# Designing a minibinder against an FCP1 homology domain

The target is an FCP1 homology domain-containing protein from unclassified Bacillota.

Target sequence: MINNIIFLDIDGVLNSDKYFSSIEDKEDTYTDPVAKLLLDIDMTKVKLLLKVVRISHAKIVISSTWRRMKLYPSIKEALINIGLPIVGETPFLEGQRGEEIRAYLADNQVDNFCIIDDEVFKDYQELEDNLIKTNFYQDGLTKEHANEVVKRLSK

Starting binder: MVKKRIKKITKRSLLRLVEKFVEEYSDEDFEEILKLLYKDVKEKYGDDPEIVNKLDEAVAKYLYLYYYA

Structure prediction before any mutation:
Amino acid sequence: MINNIIFLDIDGVLNSDKYFSSIEDKEDTYTDPVAKLLLDIDMTKVKLLLKVVRISHAKIVISSTWRRMKLYPSIKEALINIGLPIVGETPFLEGQRGEEIRAYLADNQVDNFCIIDDEVFKDYQELEDNLIKTNFYQDGLTKEHANEVVKRLSK
Amino acid sequence: MVKKRIKKITKRSLLRLVEKFVEEYSDEDFEEILKLLYKDVKEKYGDDPEIVNKLDEAVAKYLYLYYYA
């Protein structure tokens, strides 16, 4: 069995500044803190990601700062219930994203992987070859990004 | 100087900025991180009361999301 991993950022991938502008007034209508935080996730991007994981037989490892939030376990559960195959998180190494991903790779069986992130961290170095870079100030995850992930994970 | 459109920063963009400052300046006390953050926002966006209020709200949301202070 080939173990395909997507290291997933959330901000700038499953949301965008454009998305937040479209929902800014709606944030005040929610009282449930989990529902309120889930509003920060663009479900059209989740749907796109669901197609990618199904085609590529991929699992998701969360690399996002969201994994540090107090409500993260509830958010993780909600995303799993929607169908995202989240199998873990990168360890926290003071936000050094490249080192956090390398630590996961050193301790886990990963045959193939992509990184979906809207930033190019200084410590990515060779990991940039695995990066599908999105843009928080545009659309976040696009169909074109998703197609590229599928292509890279099929090798 | 070209002024075609003023891009409005969202509360969520400011929350992201709070998160980046905490990560970047992780060796500093939170109070000191806030001083740096408010200075940076003032330098980039001026003393616009709307932006300052949004930043206040973003800081409060950050504390709620990551702490129970």

All structures and binding effects described here come from computation, not from experiment.

## Helix 1 and the target's acidic residues

The first variant changes arginine 12 to lysine and lysine 20 to glutamate, both in binder helix 1, and is expected to be a weaker binder than the start. Originally, Arg12 forms salt bridges with target Asp11 and Asp40, and Lys20 with target Glu119. The variant cannot be placed reliably, so repulsion between the new glutamate and Glu119 is only a plausible cause.

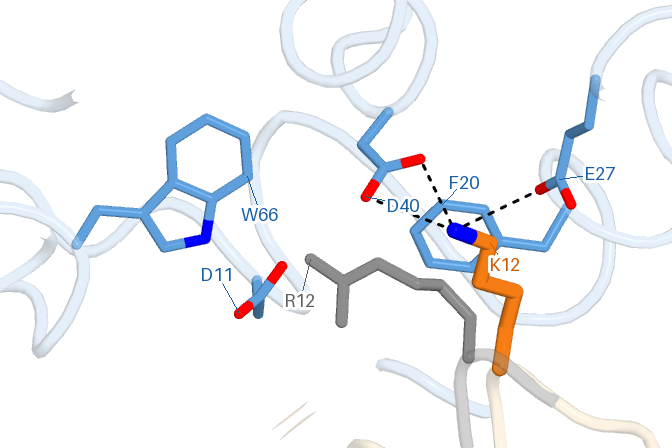
Arginine 12 to lysine near target Asp11, Phe20 and Asp40, with the old side chain gray, the new one orange and target residues blue. Here and below, any dashes link polar atoms that lie close in one sampled model; the description keeps to bonds found in a majority of the models.

Changing lysine 11 to arginine and arginine 16 to tyrosine is expected to give a much stronger binder, which becomes the running best. Position 11 goes from grazing target Glu24 to pairing with target Glu27. Position 16 gives up salt bridges to target Asp118 and Glu119, but the tyrosine hydrogen-bonds to Asp118 and lies against target Asp11, Phe136 and Tyr137. A ring with a polar tip may suit these partly aromatic, partly acidic loops, though either substitution could supply the gain.

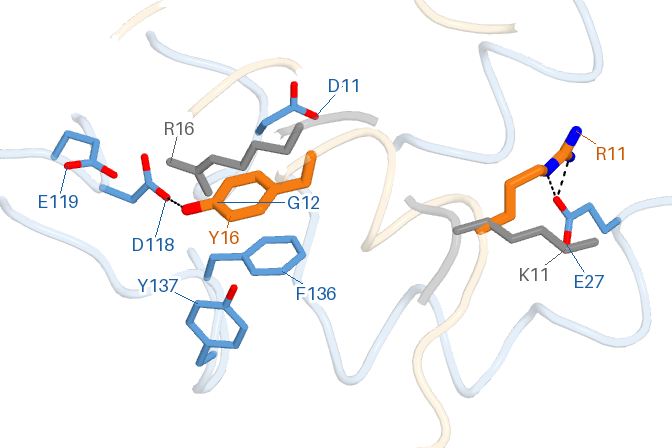
Arginine 16 to tyrosine and lysine 11 to arginine, with target Glu27, Asp118, Phe136 and Tyr137.

## Side chains along helices 1 and 3

In helix 3, tyrosine 64 to proline with leucine 65 to isoleucine is expected to make a much weaker binder. Tyr64 only brushes target Pro33, whereas Leu65 nestles against target Leu37 and Met69 and shares a backbone hydrogen bond with target Lys70. No dependable complex emerges; proline may distort the helix, and isoleucine may fit poorly.

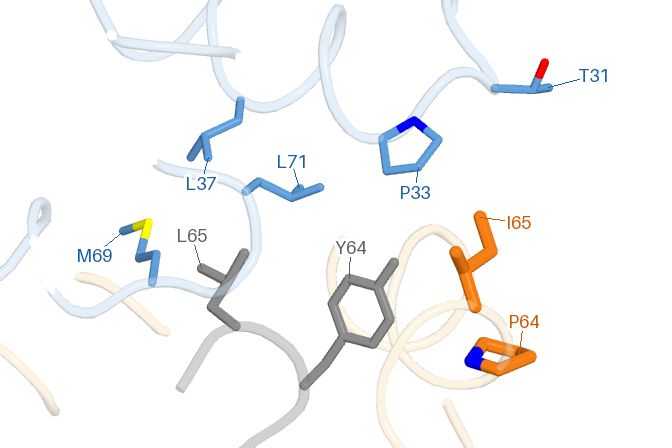
Leucine 65 to isoleucine and tyrosine 64 to proline, overlaid on the earlier design's pose beside target Pro33, Leu37 and Met69.

A variant with threonine 10 to serine, in the loop before helix 1, and glutamate 19 to proline, within that helix, is expected to be a weaker binder. Position 10 shifts from target Glu24 to Phe20, and Pro19 meets target Thr65. Binder Tyr16 loses its hold on target Asp118, Phe136 and Tyr137, suggesting that proline disturbs how the helix sits.

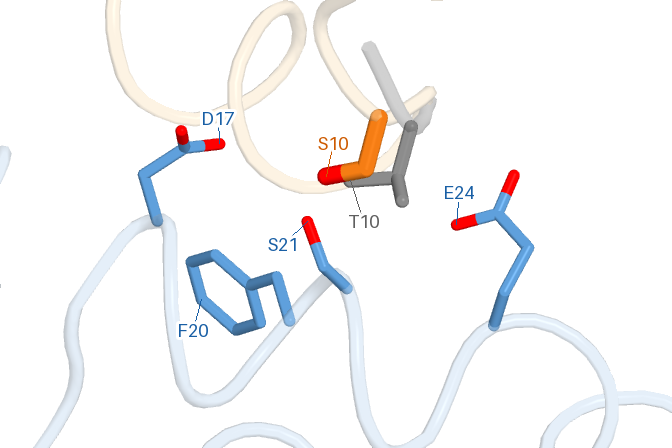
Threonine 10 to serine, with target Asp17, Phe20 and Glu24.

Tyrosine 16 to phenylalanine plus leucine 65 to tyrosine is expected to yield a much weaker binder. Phe16 stays against target Asp11 and Phe136, but leaves Tyr137 and has no hydroxyl to bond with Asp118. Binder Tyr65 keeps leucine's contacts. The lost hydrogen bond is a likely cost, although extra bulk at 65 may also matter.

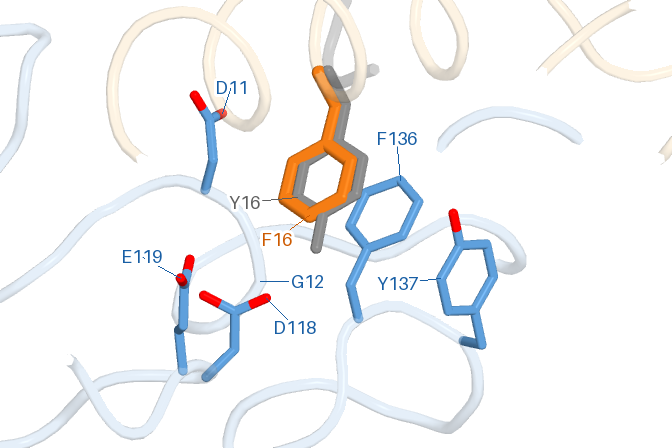
Tyrosine 16 to phenylalanine, with target Asp11, Asp118, Phe136 and Tyr137.

With glutamate 24 to arginine in helix 1 and tyrosine 68 to leucine in helix 3, the design is expected to be a stronger binder, and both substitutions carry forward. The binder's Glu24 has no steady partner, while Arg24 forms a salt bridge with target Glu119, plausibly a better match for that acidic loop. Position 68 skims target Lys70 either way, though neighbouring binder Ala69 gains contact with target Leu71.

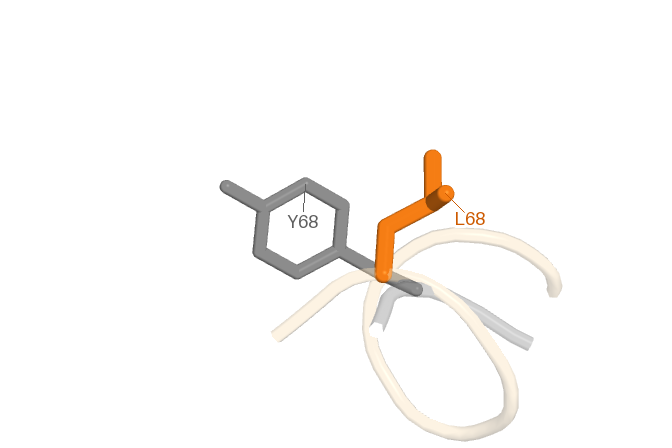
Tyrosine 68 to leucine, with no target residue near enough to draw.

Next come glutamate 19 to lysine and, in helix 3, lysine 61 to tyrosine. This variant is expected to be a stronger binder and becomes the running best. Glu19 puts a negative charge beside target Asp11; Lys19 makes a salt bridge there and also contacts target Thr65. Tyr61 lightly touches target Lys36 and Leu37, and binder Tyr66 gains hydrogen bonds to Thr65. Turning repulsion into attraction is the simplest explanation, but it is not tested alone.

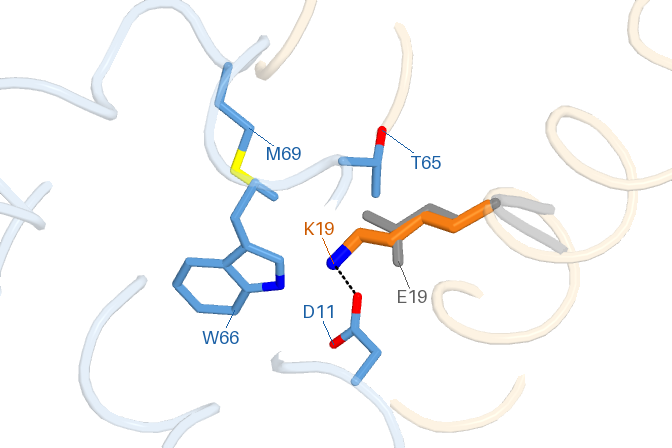
Glutamate 19 to lysine, with target Asp11, Thr65, Trp66 and Met69.

## The target's Asp118 loop and Met69 patch

Lysine 20 to aspartate with leucine 65 to phenylalanine is expected to produce a much weaker binder. Salt bridges from Lys20 to target Asp118 and Glu119 give way to a like charge beside Glu119, and binder Arg24 loses its bridge too. Phe65 contacts target Pro33, Leu37 and Leu71 but loses Met69 and the backbone bond to Lys70. Both sites probably suffer.

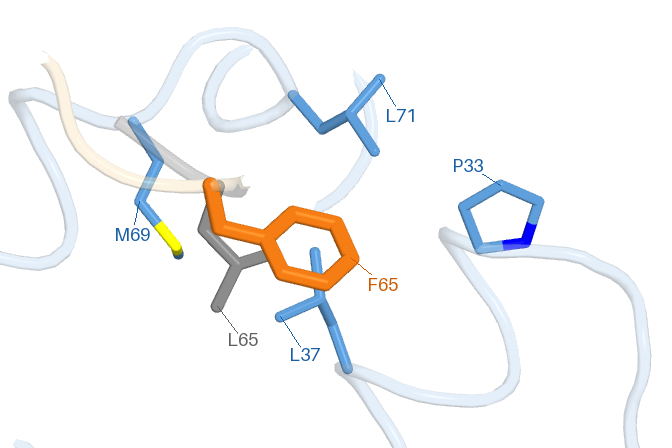
Leucine 65 to phenylalanine, with target Pro33, Leu37, Met69 and Leu71.

Combining tyrosine 16 to glutamate with leucine 65 to phenylalanine is also expected to give a much weaker binder. Its placement is too uncertain to read new contacts. Glutamate presumably suits the site badly, removing the ring from target Phe136 and bringing negative charge toward target Asp11 and Asp118.

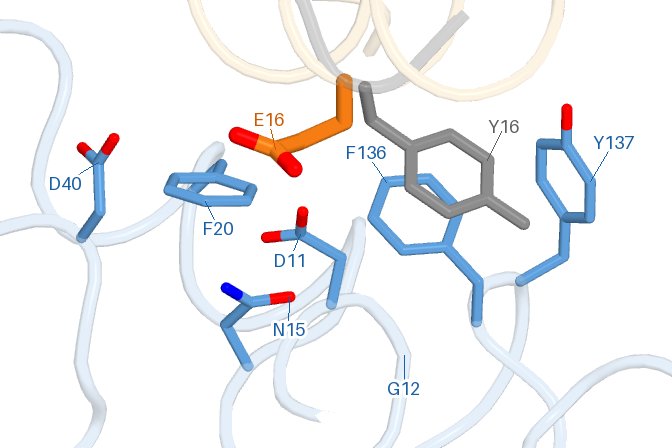
Tyrosine 16 to glutamate, with target Asp11, Asp40, Phe136 and Tyr137.

After lysine 20 to threonine and tyrosine 64 to tryptophan, predicted binding is about the same, so the running best stands. Thr20 loses lysine's salt bridges and only grazes target Glu119, while Trp64 rests against target Pro33 and Leu71. New packing may offset lost attraction, or those bridges may contribute little.

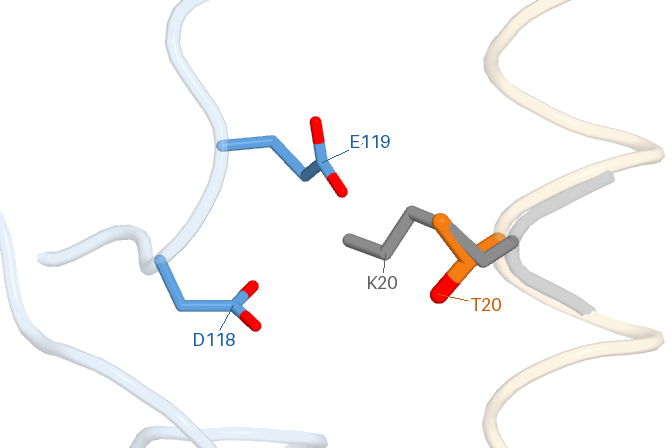
Lysine 20 to threonine, with target Asp118 and Glu119.

The variant with threonine 10 to serine and, in helix 1, glutamate 23 to glutamine is expected to be a comparable binder and is not kept. Ser10 retains target Glu24 and adds Phe20. Gln23 stays against target Phe121 without glutamate's salt bridge to target Arg97, which suggests that this bridge is dispensable.

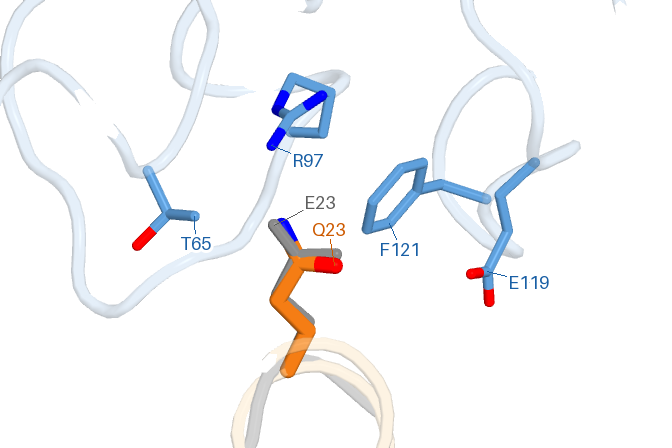
Glutamate 23 to glutamine, with target Arg97, Glu119 and Phe121.

Changing leucine 65 to valine and tyrosine 66 to histidine in helix 3 is expected to make a weaker binder. The shorter valine keeps target Met69 but no longer reaches Leu37. Tyr66 hydrogen-bonds to the side chain and backbone of target Thr65 and lies along Arg68 and Met69, whereas histidine retains only Met69. Both smaller residues seem to cover the patch less well.

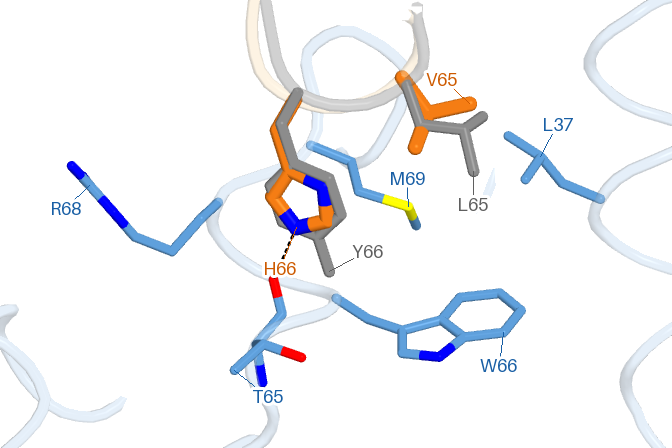
Tyrosine 66 to histidine and leucine 65 to valine, with target Leu37, Thr65, Arg68 and Met69.

Arginine 24 to isoleucine with tyrosine 66 to glutamine is likewise expected to give a weaker binder. Ile24 touches target Glu119 but cannot pair with its charge. Gln66 loses the hydrogen bonds to target Thr65 and scarcely reaches Arg68 and Met69, hinting that polarity alone cannot replace tyrosine.

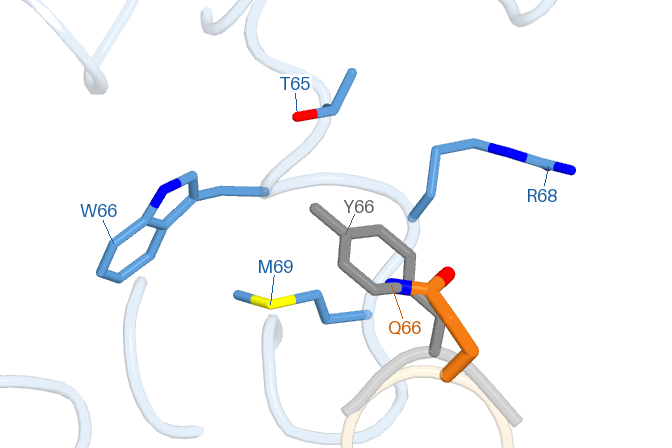
Tyrosine 66 to glutamine, with target Thr65, Arg68 and Met69.

With leucine 65 to tyrosine and nearby tyrosine 67 to arginine, a much weaker binder is expected. Tyr65 makes only glancing contacts, losing target Leu37 and the backbone bond to target Lys70. Position 67 goes from brushing Lys70 to having no steady partner. The larger structural loss is at 65, making it the likelier cause.

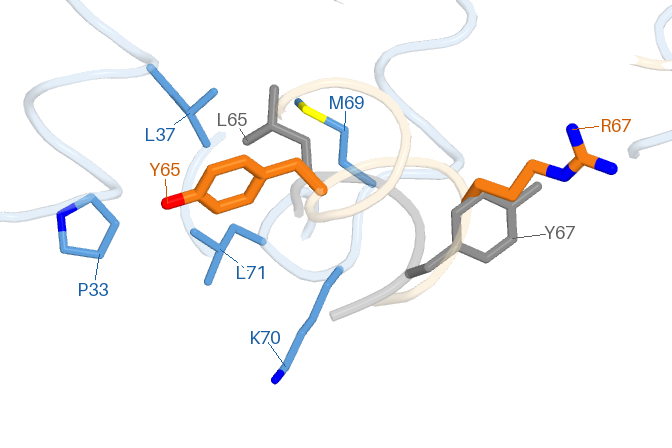
Leucine 65 to tyrosine and tyrosine 67 to arginine, with target Leu37, Met69, Lys70 and Leu71.

## The face of helix 1 and the binder's C-terminal end

Arginine 12 to tryptophan plus tyrosine 16 to lysine is expected to yield a much weaker binder. Trp12 keeps contact with target Phe20 but forfeits the salt bridge to target Asp40. Lys16 pairs with target Asp118 and Glu119, much as the original arginine does, while binder Lys20 loses its bridge to Asp118. The lysines may be competing for the same partners.

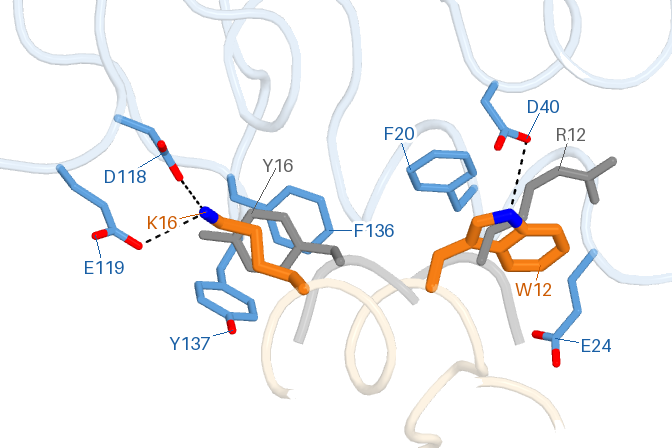
Tyrosine 16 to lysine and arginine 12 to tryptophan, with target Phe20, Asp40, Asp118 and Glu119.

Arginine 24 to tryptophan and leucine 68 to phenylalanine leave expected binding about level, and neither is kept. Trp24 trades the salt bridge with target Glu119 for a faint contact with target Lys122, and Phe68, like leucine, only skims target Lys70. The Arg24 bridge therefore appears not to be essential.

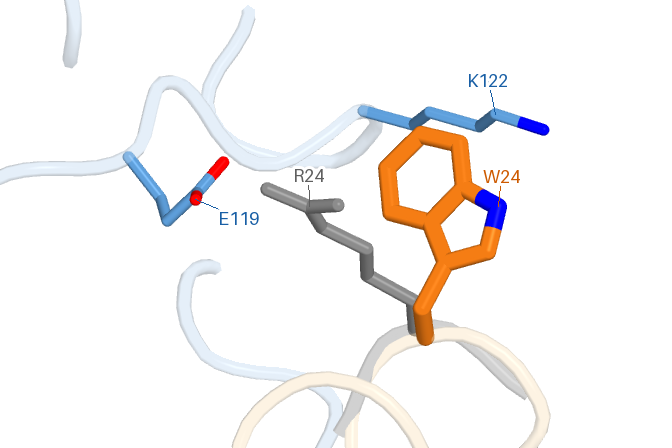
Arginine 24 to tryptophan, with target Glu119 and Lys122.

A design carrying tyrosine 16 to histidine and leucine 65 to arginine is expected to be a much weaker binder. It finds no trustworthy arrangement on the target. Histidine may fall short of target Asp118, and arginine would bring charge to the nonpolar surface of target Leu37 and Met69.

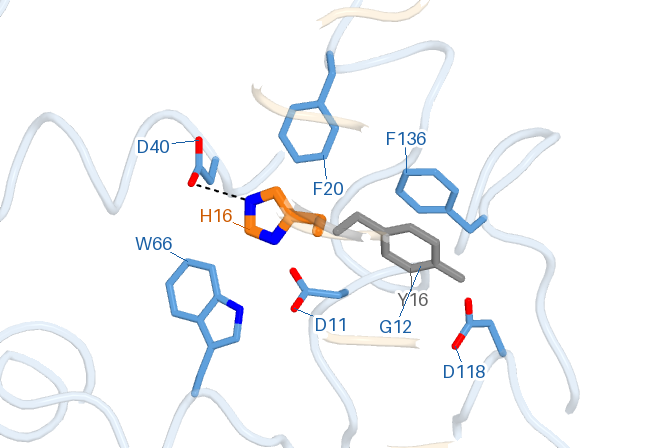
Tyrosine 16 to histidine, with target Asp11, Asp118 and Phe136.

Leucine 65 to aspartate, with alanine 69 to serine at the binder's tail, is expected to give a weaker binder. Asp65 keeps target Met69 and the backbone bond but loses target Leu37. Ser69 gives up alanine's contacts with target Lys70 and Leu71. Both substitutions probably cost nonpolar packing.

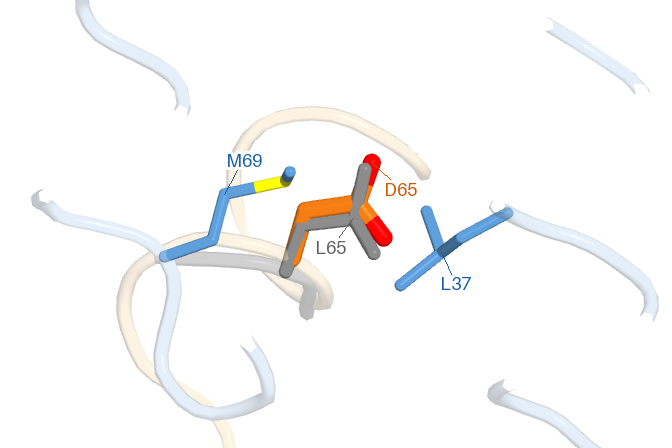
Leucine 65 to aspartate, with target Leu37 and Met69.

Changing lysine 20 to arginine and leucine 65 to tyrosine is expected to make a weaker binder. Arg20 bridges to target Asp9 and Asp118 but approaches the positive target Arg97. Tyr65 keeps only the backbone bond to target Lys70, and binder Tyr66 loses its hydrogen bonds to target Thr65. Repulsion and a less well seated helix 3 could each contribute.

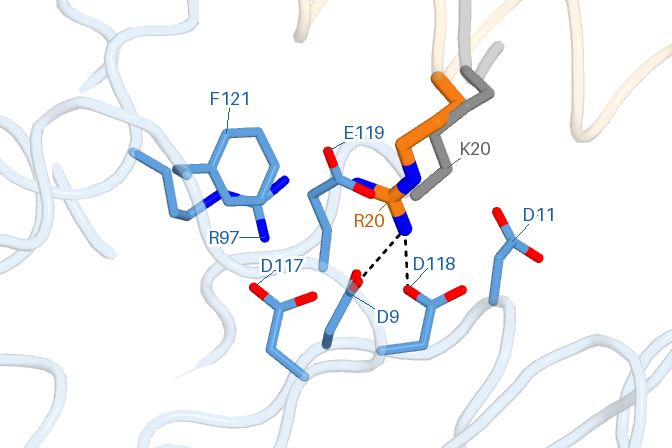
Lysine 20 to arginine, with target Asp9, Arg97, Asp118 and Glu119.

## The interface as a whole

The overall best design is expected to be a much stronger binder than the start. It carries lysine 11 to arginine, arginine 16 to tyrosine, glutamate 19 to lysine, glutamate 24 to arginine, lysine 61 to tyrosine and tyrosine 68 to leucine.

Final sequence: MVKKRIKKITRRSLLYLVKKFVERYSDEDFEEILKLLYKDVKEKYGDDPEIVNKLDEAVAYYLYLYYLA

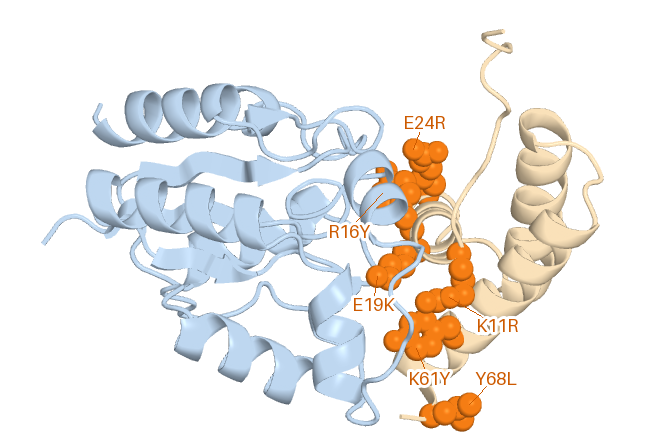
The whole final complex, with the target pale blue, the binder pale orange and side chains that differ from the start as orange spheres.

Because substitutions come in pairs, preferences at single positions remain inferences. On binder helix 1, the predictions favor tyrosine at 16, with its ring against target Phe136 and its hydroxyl bonded to target Asp118. Around it they favor positive residues: Arg12 by target Asp40, Lys19 by target Asp11 and, less strictly, Lys20 and Arg24 by target Glu119.

On helix 3, they favor leucine at 65 against target Leu37 and Met69, since every variant replacing it is predicted to bind more weakly. They also favor tyrosine at 66, which combines packing with hydrogen bonds to target Thr65. Binder positions 10, 23, 24, 64 and 68 appear more tolerant. The predictions argue against proline within these helices, acidic residues at 16, 19 or 20, and smaller, aromatic or charged replacements for Leu65.